The surface this nanobody covers is a short helix near the target's N-terminus, the loop that follows it, and the strands alongside. The target is a nucleic acid-binding protein from Halobacteria, or possibly one domain of it. All structures here are computer models, and the binding outcomes are predicted from them, not measured.

Target sequence: MSDAHREFLDAVEFSDPRYLCCPAGHGSLPPRSVCPVCGATDLTERPLSREGEIVTYTRTNVSMPAFAEDTPYVTAIADFGPVQLTGQIGGDDEGVTIGTTVTPDVARTETDGERVLVFRPV

Starting nanobody: QVQLQESGGGLVQAGGSLRLSCAASGRTLSDYAMGWFRQAPGKEREFVAAIGRVGGATYDADSVKGRFAISRDNAKNTVYLQMNSLKPEDTAVYYCAAGRALGRGGSAEDYDYWGQGTQVTVSS

The two are predicted to dock like this:
Amino acid sequence: MSDAHREFLDAVEFSDPRYLCCPAGHGSLPPRSVCPVCGATDLTERPLSREGEIVTYTRTNVSMPAFAEDTPYVTAIADFGPVQLTGQIGGDDEGVTIGTTVTPDVARTETDGERVLVFRPV
Amino acid sequence: QVQLQESGGGLVQAGGSLRLSCAASGRTLSDYAMGWFRQAPGKEREFVAAIGRVGGATYDADSVKGRFAISRDNAKNTVYLQMNSLKPEDTAVYYCAAGRALGRGGSAEDYDYWGQGTQVTVSS
């Protein structure tokens, strides 16, 4: 796990996740030294919105070892405005659709106890 | 409602160790970030340490960094504070606290539920 990924999950655990924003309003997460859209270097830290919206999802019926005891699961992309994030749906995933409002959280996988980003429907 | 009960306090000589426990009832602690605070007589309550909901993130006050360690066991619904290399200035009532939507864990206003406290006295 990279230092930036670990630091992001730490911040989610304390309900204070952040992203970097360029002067033109482009966000990046994971953090980068330059804006990946316009190349600006004058980046400032901003709080991630408390809620995002699901923009796509897929159900996985998998045998990947890290998730073997967690399957099936739903992986989703959630839109938080300047950034989009990929994570799993946490808790009851049967009502999840495009446009579902979610909050970011951290959970541990059952197979190896690693922290993963989850989205919890509101 | 969550109810918090600290234990493990007592009298110890400087250089010694103690482990504080904070047991919860009413609800599981897995929904909460947890913190330890302390208050010496005549002083303001001071942040000691905080731990995130799944135990992956911790913050320690500078005054205890390297000497104290916060941990949690969600299966036992319990939070711990291991205190090593104790000094007389660590003498205080230690409080366990739980909160849902914390910043970096250092502000008492972010915690919704508090224990009754346990006395730690470090003699020289």

Numbering is sequential along each chain, with no antibody scheme. At the start, the binder's CDR2 hydrogen-bonds to target E13, side chains from all three CDRs surround target F14, and binder R53 and R104 form salt bridges with target D105 and D16, respectively. Each mutant is built on the best design so far and compared with it.

Should A33->P be avoided?

Prediction: No, it boosts binding. In CDR1, proline packs against target F14 as alanine did, and binder R53 gains a backbone-to-backbone hydrogen bond with target E13. The rigid ring may help settle the neighbouring loops. P33 is carried forward.

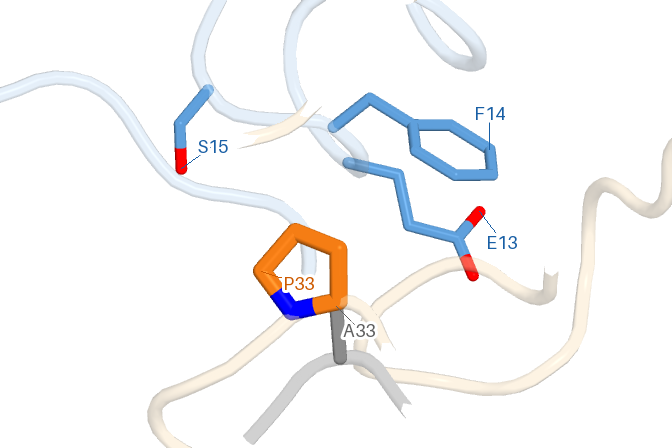
A33->P near target E13, F14 and S15, with the old side chain gray, the new one orange and target residues blue. Only one of the repeated predictions is pictured each time, with dashes for its possible hydrogen bonds; the description keeps to bonds found in a majority of the models.

Is I51->P/G52->S/G55->D a neutral change as far as binding goes?

Prediction: No, it is very detrimental. In CDR2, I51 and G52 only graze the target, while the G55 backbone hydrogen-bonds to target E13. The mutant has no reliable docked position. Proline could distort the loop and aspartate could repel E13, but their effects cannot be separated.

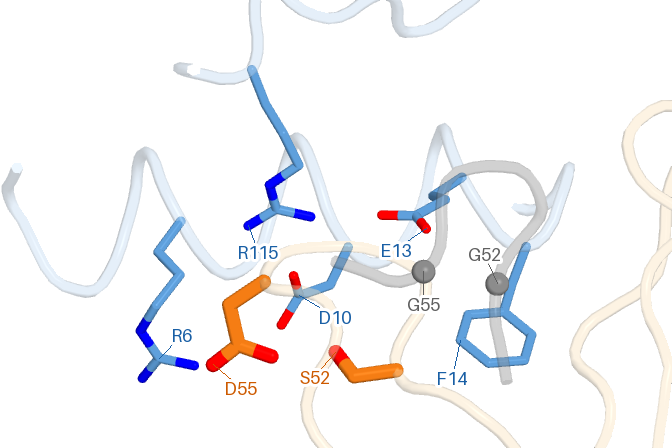
G55->D and G52->S, overlaid on the earlier pose, near target D10, E13 and F14.

Does binding get worse or better with R53->K?

Prediction: Most likely neither. Lysine keeps this CDR2 position's salt bridge to target D105 and its contacts with E13, but loses the hydrogen bonds to S15 and the V12 backbone. The positive charge appears to matter more than those bonds. R53 stays for now.

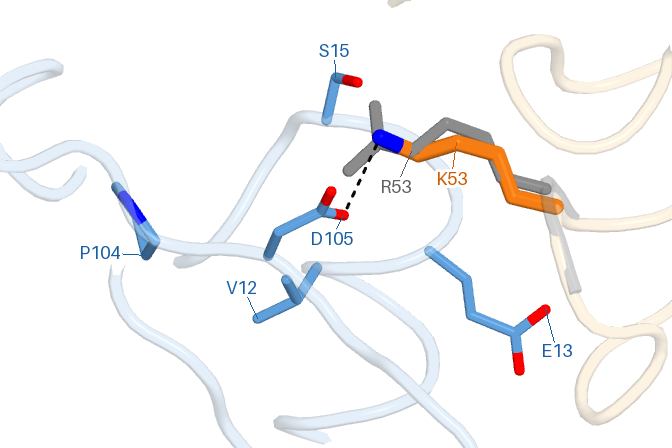
R53->K among target V12, E13, S15 and D105.

Is V54->F harmful or helpful?

Prediction: Very harmful, apparently. Valine in CDR2 rests against target E13, V106 and R115, and its backbone hydrogen-bonds to E13 and R108. With phenylalanine, no convincing complex forms, perhaps because a broad, rigid ring cannot fit between helix and strands. V54 stays.

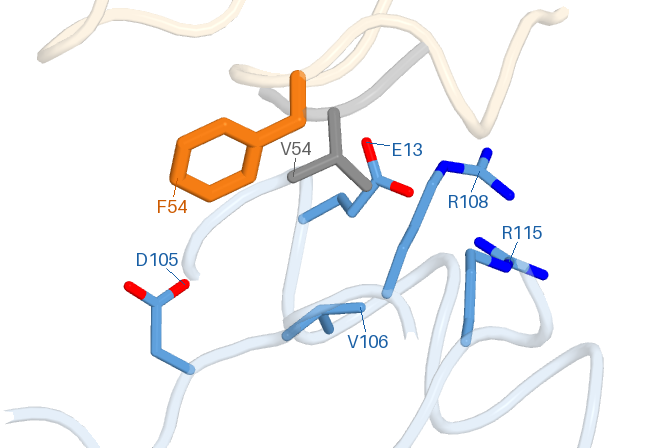
V54->F beside target E13, V106, R108 and R115.

Does G52->I/A101->L raise, lower or preserve binding?

Prediction: It lowers it sharply. G52 lies at the edge of target E13 and F14, and A101 in CDR3 sits against F14. Both mutations add bulk near that ring, so crowding may explain why the mutant cannot be placed with confidence.

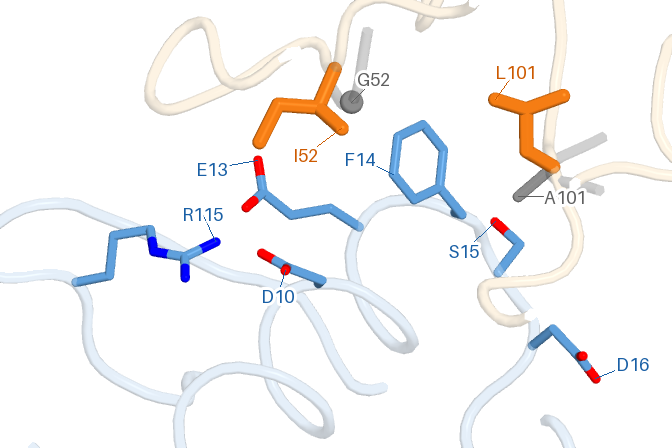
A101->L and G52->I around target E13, F14, S15 and D16.

Is P33->M/G52->Y/G56->I likely to strengthen binding?

Prediction: No, it probably weakens it greatly. P33 contacts target F14, G52 lies close by, and the G56 backbone bonds to target E13. No dependable arrangement remains. Glycines allow tight turns and close approach, and replacing them may sacrifice both, though methionine could also be responsible.

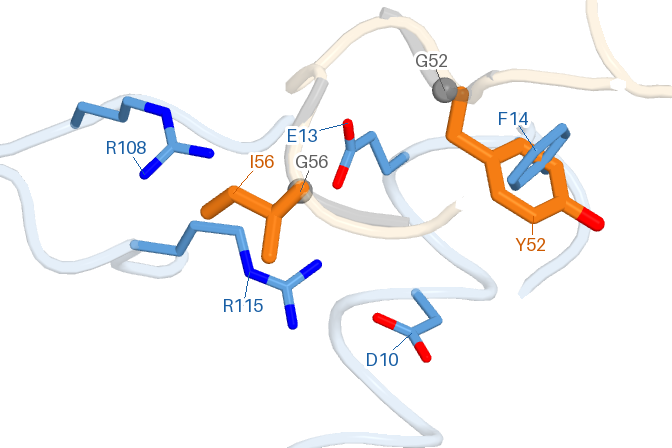
G56->I and G52->Y, overlaid on the earlier pose, near target D10, E13 and F14.

Should Y59->W/L102->I/R104->L be avoided?

Prediction: Yes, binding drops steeply. Y59 in CDR2 leans on target F14, and L102 in CDR3 brushes F14 and D16. In the best design so far, binder R104 sits near the like-charged target R18. Removing that repulsion might seem useful, yet the mutant finds no credible fit, and the old contacts do not reveal why.

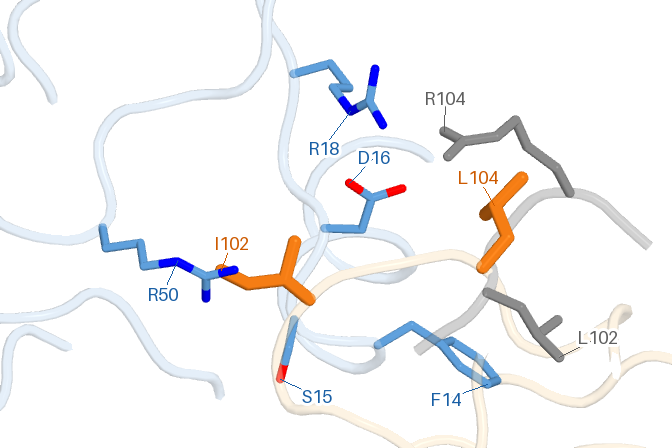
R104->L and L102->I, overlaid on the earlier pose, near target F14, D16 and R18.

Is P33->Y/G52->F/R104->Y neutral for binding?

Prediction: No, it is strongly detrimental. Aromatic rings replace the compact P33 and G52 beside target F14, as well as the arginine near target R18. The complex can no longer be modelled reliably. Crowding around F14 is a plausible cause, although no single mutation is isolated.

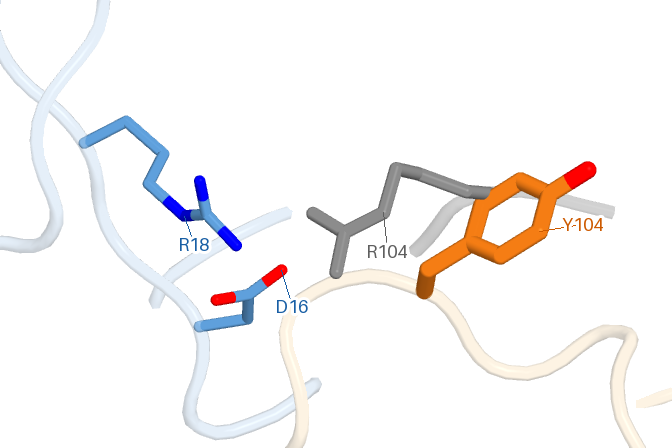
R104->Y, overlaid on the earlier pose, near target D16 and R18.

Can you tell whether binding gets worse or better with P33->A/V54->F?

Prediction: Much worse, most likely. This mutant gives up the proline against target F14 and the valine against target V106 and R115, and its placement is uncertain. V54->F did comparable damage alone, so it is probably the main cause, and restoring alanine does not rescue it.

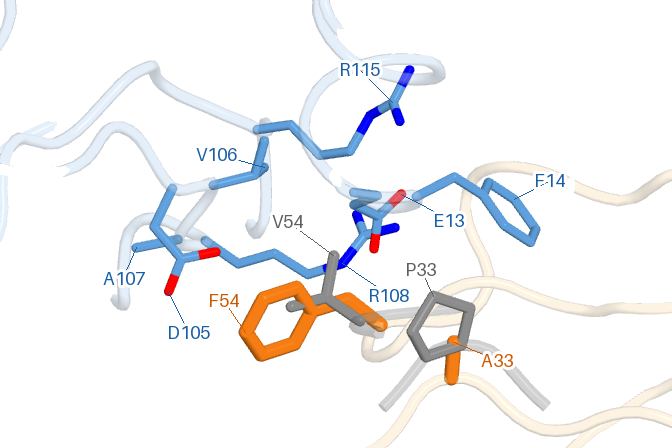
V54->F and P33->A with target E13, F14, V106, R108 and R115.

Is R53->K/A101->T/L102->V harmful or helpful?

Prediction: Very helpful, apparently. Where A101 rested on target F14, threonine hydrogen-bonds to the target's S15 backbone and packs against D16. L102 only skimmed the surface, whereas valine packs on F14 and forms a backbone-to-backbone hydrogen bond with it. The backbone of binder R100 also gains a bond to S15.

K53 keeps the bridge to target D105 and the bond to S15, but not the bond to V12. Since R53->K was neutral alone, the gain probably comes from the CDR3 pair, whose compact side chains may let that loop lie closer to the target backbone. All three mutations are carried forward.

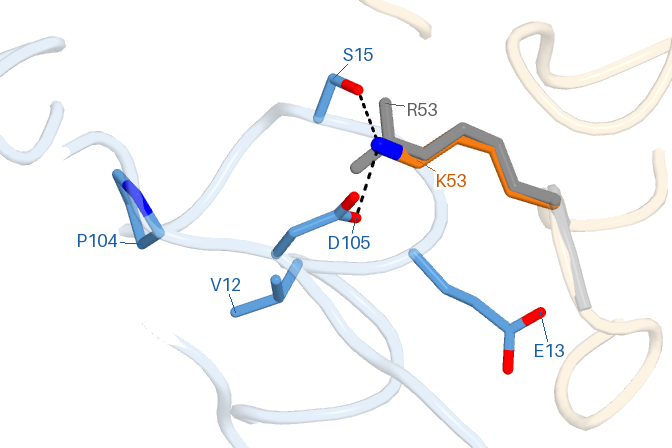
R53->K with target V12, E13, S15 and D105.

Does I51->P/G56->R raise, lower or preserve binding?

Prediction: It lowers it greatly. I51 makes only glancing contact with target F14, while the G56 backbone helps hold target E13. No trustworthy complex emerges. Arginine might seem to suit a nearby glutamate, but either mutation could deform the turn that presents the backbone to it.

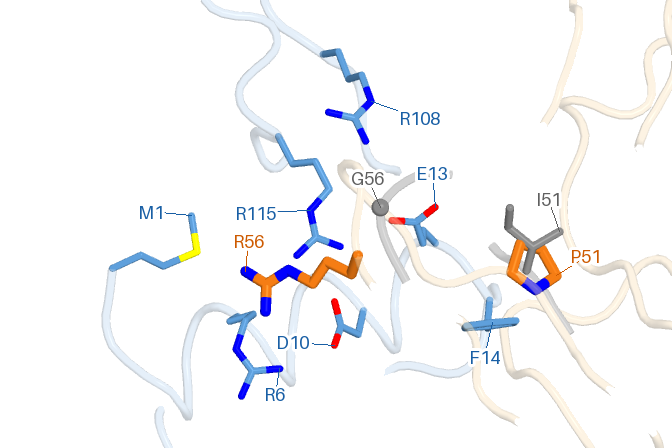
G56->R and I51->P, overlaid on the earlier pose, near target D10, E13 and F14.

Is K53->R/V54->R likely to strengthen binding?

Prediction: Yes, likely. R53 keeps the bridge to target D105 and adds hydrogen bonds to the backbones of target V12 and P104. R54 still holds E13 but gives up valine's contacts with V106, R108 and R115. In exchange it forms its own salt bridge with D105, despite approaching the positive target R120.

Lysine and arginine were interchangeable at 53 earlier, which suggests, without proving, that R54 drives the gain. Unlike phenylalanine, arginine is flexible and charged, so it may be able to reach out toward the acid. Both mutations are kept.

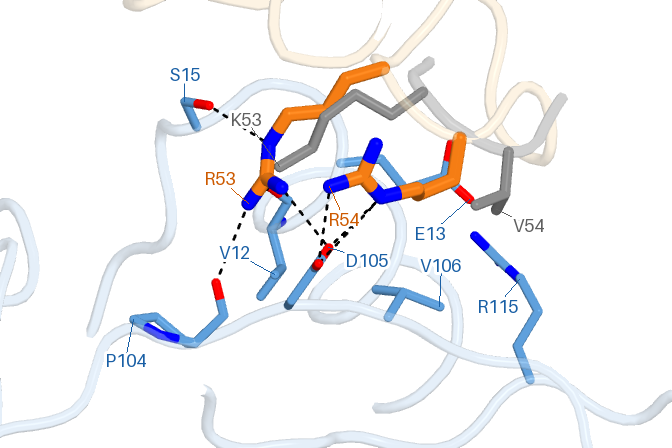
K53->R and V54->R near target V12, E13, P104 and D105.

Should Y59->A be avoided?

Prediction: Yes, binding drops. Tyrosine packs against target F14, which alanine can hardly reach. This single mutation suggests that the ring provides useful cover for the target's hydrophobic side chain. Y59 stays.

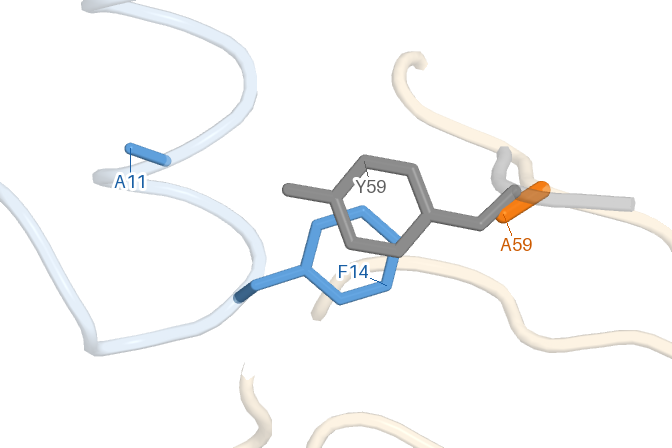
Y59->A beside target A11 and F14.

Is A57->V/V102->I a neutral change for binding?

Prediction: No, it is heavily detrimental. Position 57 in CDR2 still packs against target D10, E13 and F14, and position 102 keeps its packing and backbone bond with F14. The contacts therefore do not explain the loss, though extra bulk may strain a snug fit. Neither mutation is kept.

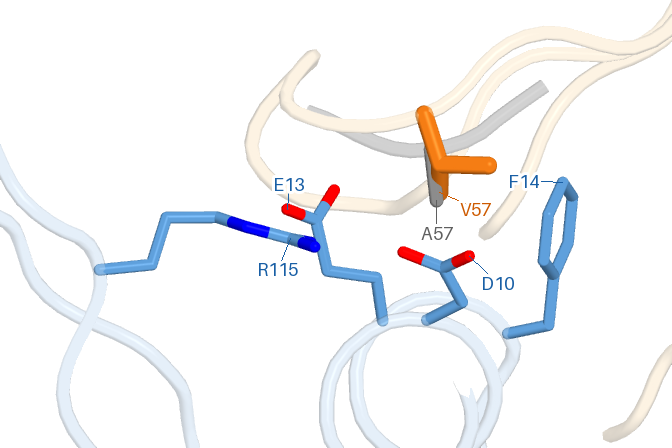
A57->V beside target D10, E13 and F14.

Does binding get worse or better with P33->T/A50->F/T101->H?

Prediction: Far worse, most likely. P33 and A50 line the space around target F14, and T101 bonds to the target's S15 backbone. The mutant has no well-defined position on the target. Phenylalanine may occupy room that F14 needs, and histidine may fail to reproduce threonine's short-range bond.

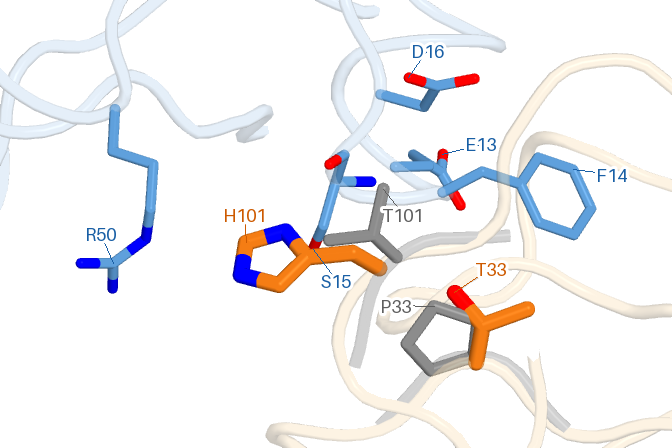
T101->H and P33->T, overlaid on the earlier pose, near target F14, S15 and D16.

Is P33->M/G55->Y harmful or helpful?

Prediction: Severely harmful, apparently. Methionine replaces the proline against target F14, and tyrosine replaces a glycine whose backbone bonds to target E13. The binder no longer docks convincingly. Either larger side chain could obstruct the site.

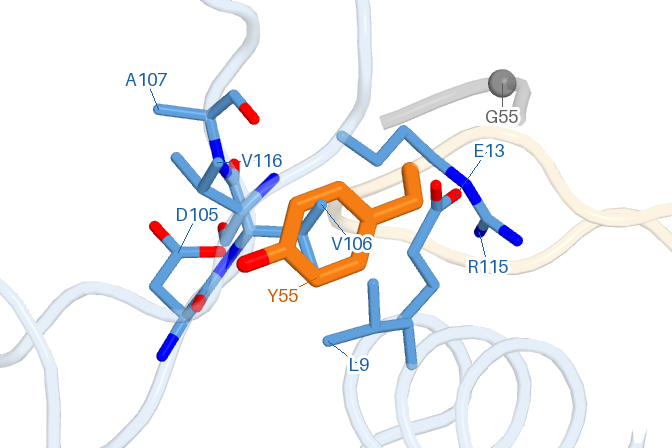
G55->Y, overlaid on the earlier pose, near target E13, V106 and R115.

The best design overall carries A33->P/V54->R/A101->T/L102->V, with position 53 back at arginine. It is predicted to bind far better than the starting nanobody, and its interface is modelled with confidence.

Final nanobody: QVQLQESGGGLVQAGGSLRLSCAASGRTLSDYPMGWFRQAPGKEREFVAAIGRRGGATYDADSVKGRFAISRDNAKNTVYLQMNSLKPEDTAVYYCAAGRTVGRGGSAEDYDYWGQGTQVTVSS

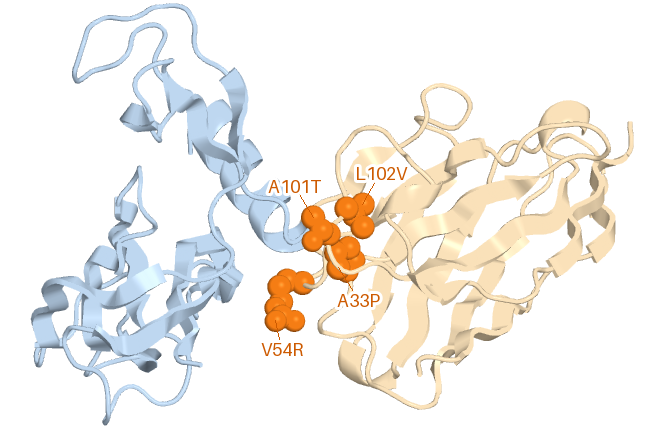
The whole final complex, with the target pale blue, the binder pale orange and side chains that differ from the start as orange spheres.

The predictions favor a binder that encloses target F14 with compact side chains, P33, A50, A57 and V102, plus the aromatic ring of Y59. Target E13 is held by the CDR2 backbone from 53 to 56. Target D105 suits positive charge: arginine or lysine at 53, and arginine at 54. In CDR3, the small polar T101 and the backbones of R100 and V102 supply hydrogen bonds to target F14 and S15.

The predictions argue against phenylalanine at 54, alanine at 59 and added bulk around target F14. They also favor leaving binder I51, G52, G55 and G56 alone. Every mutant altering these fared much worse, although each carried other mutations too, so the individual contributions remain uncertain.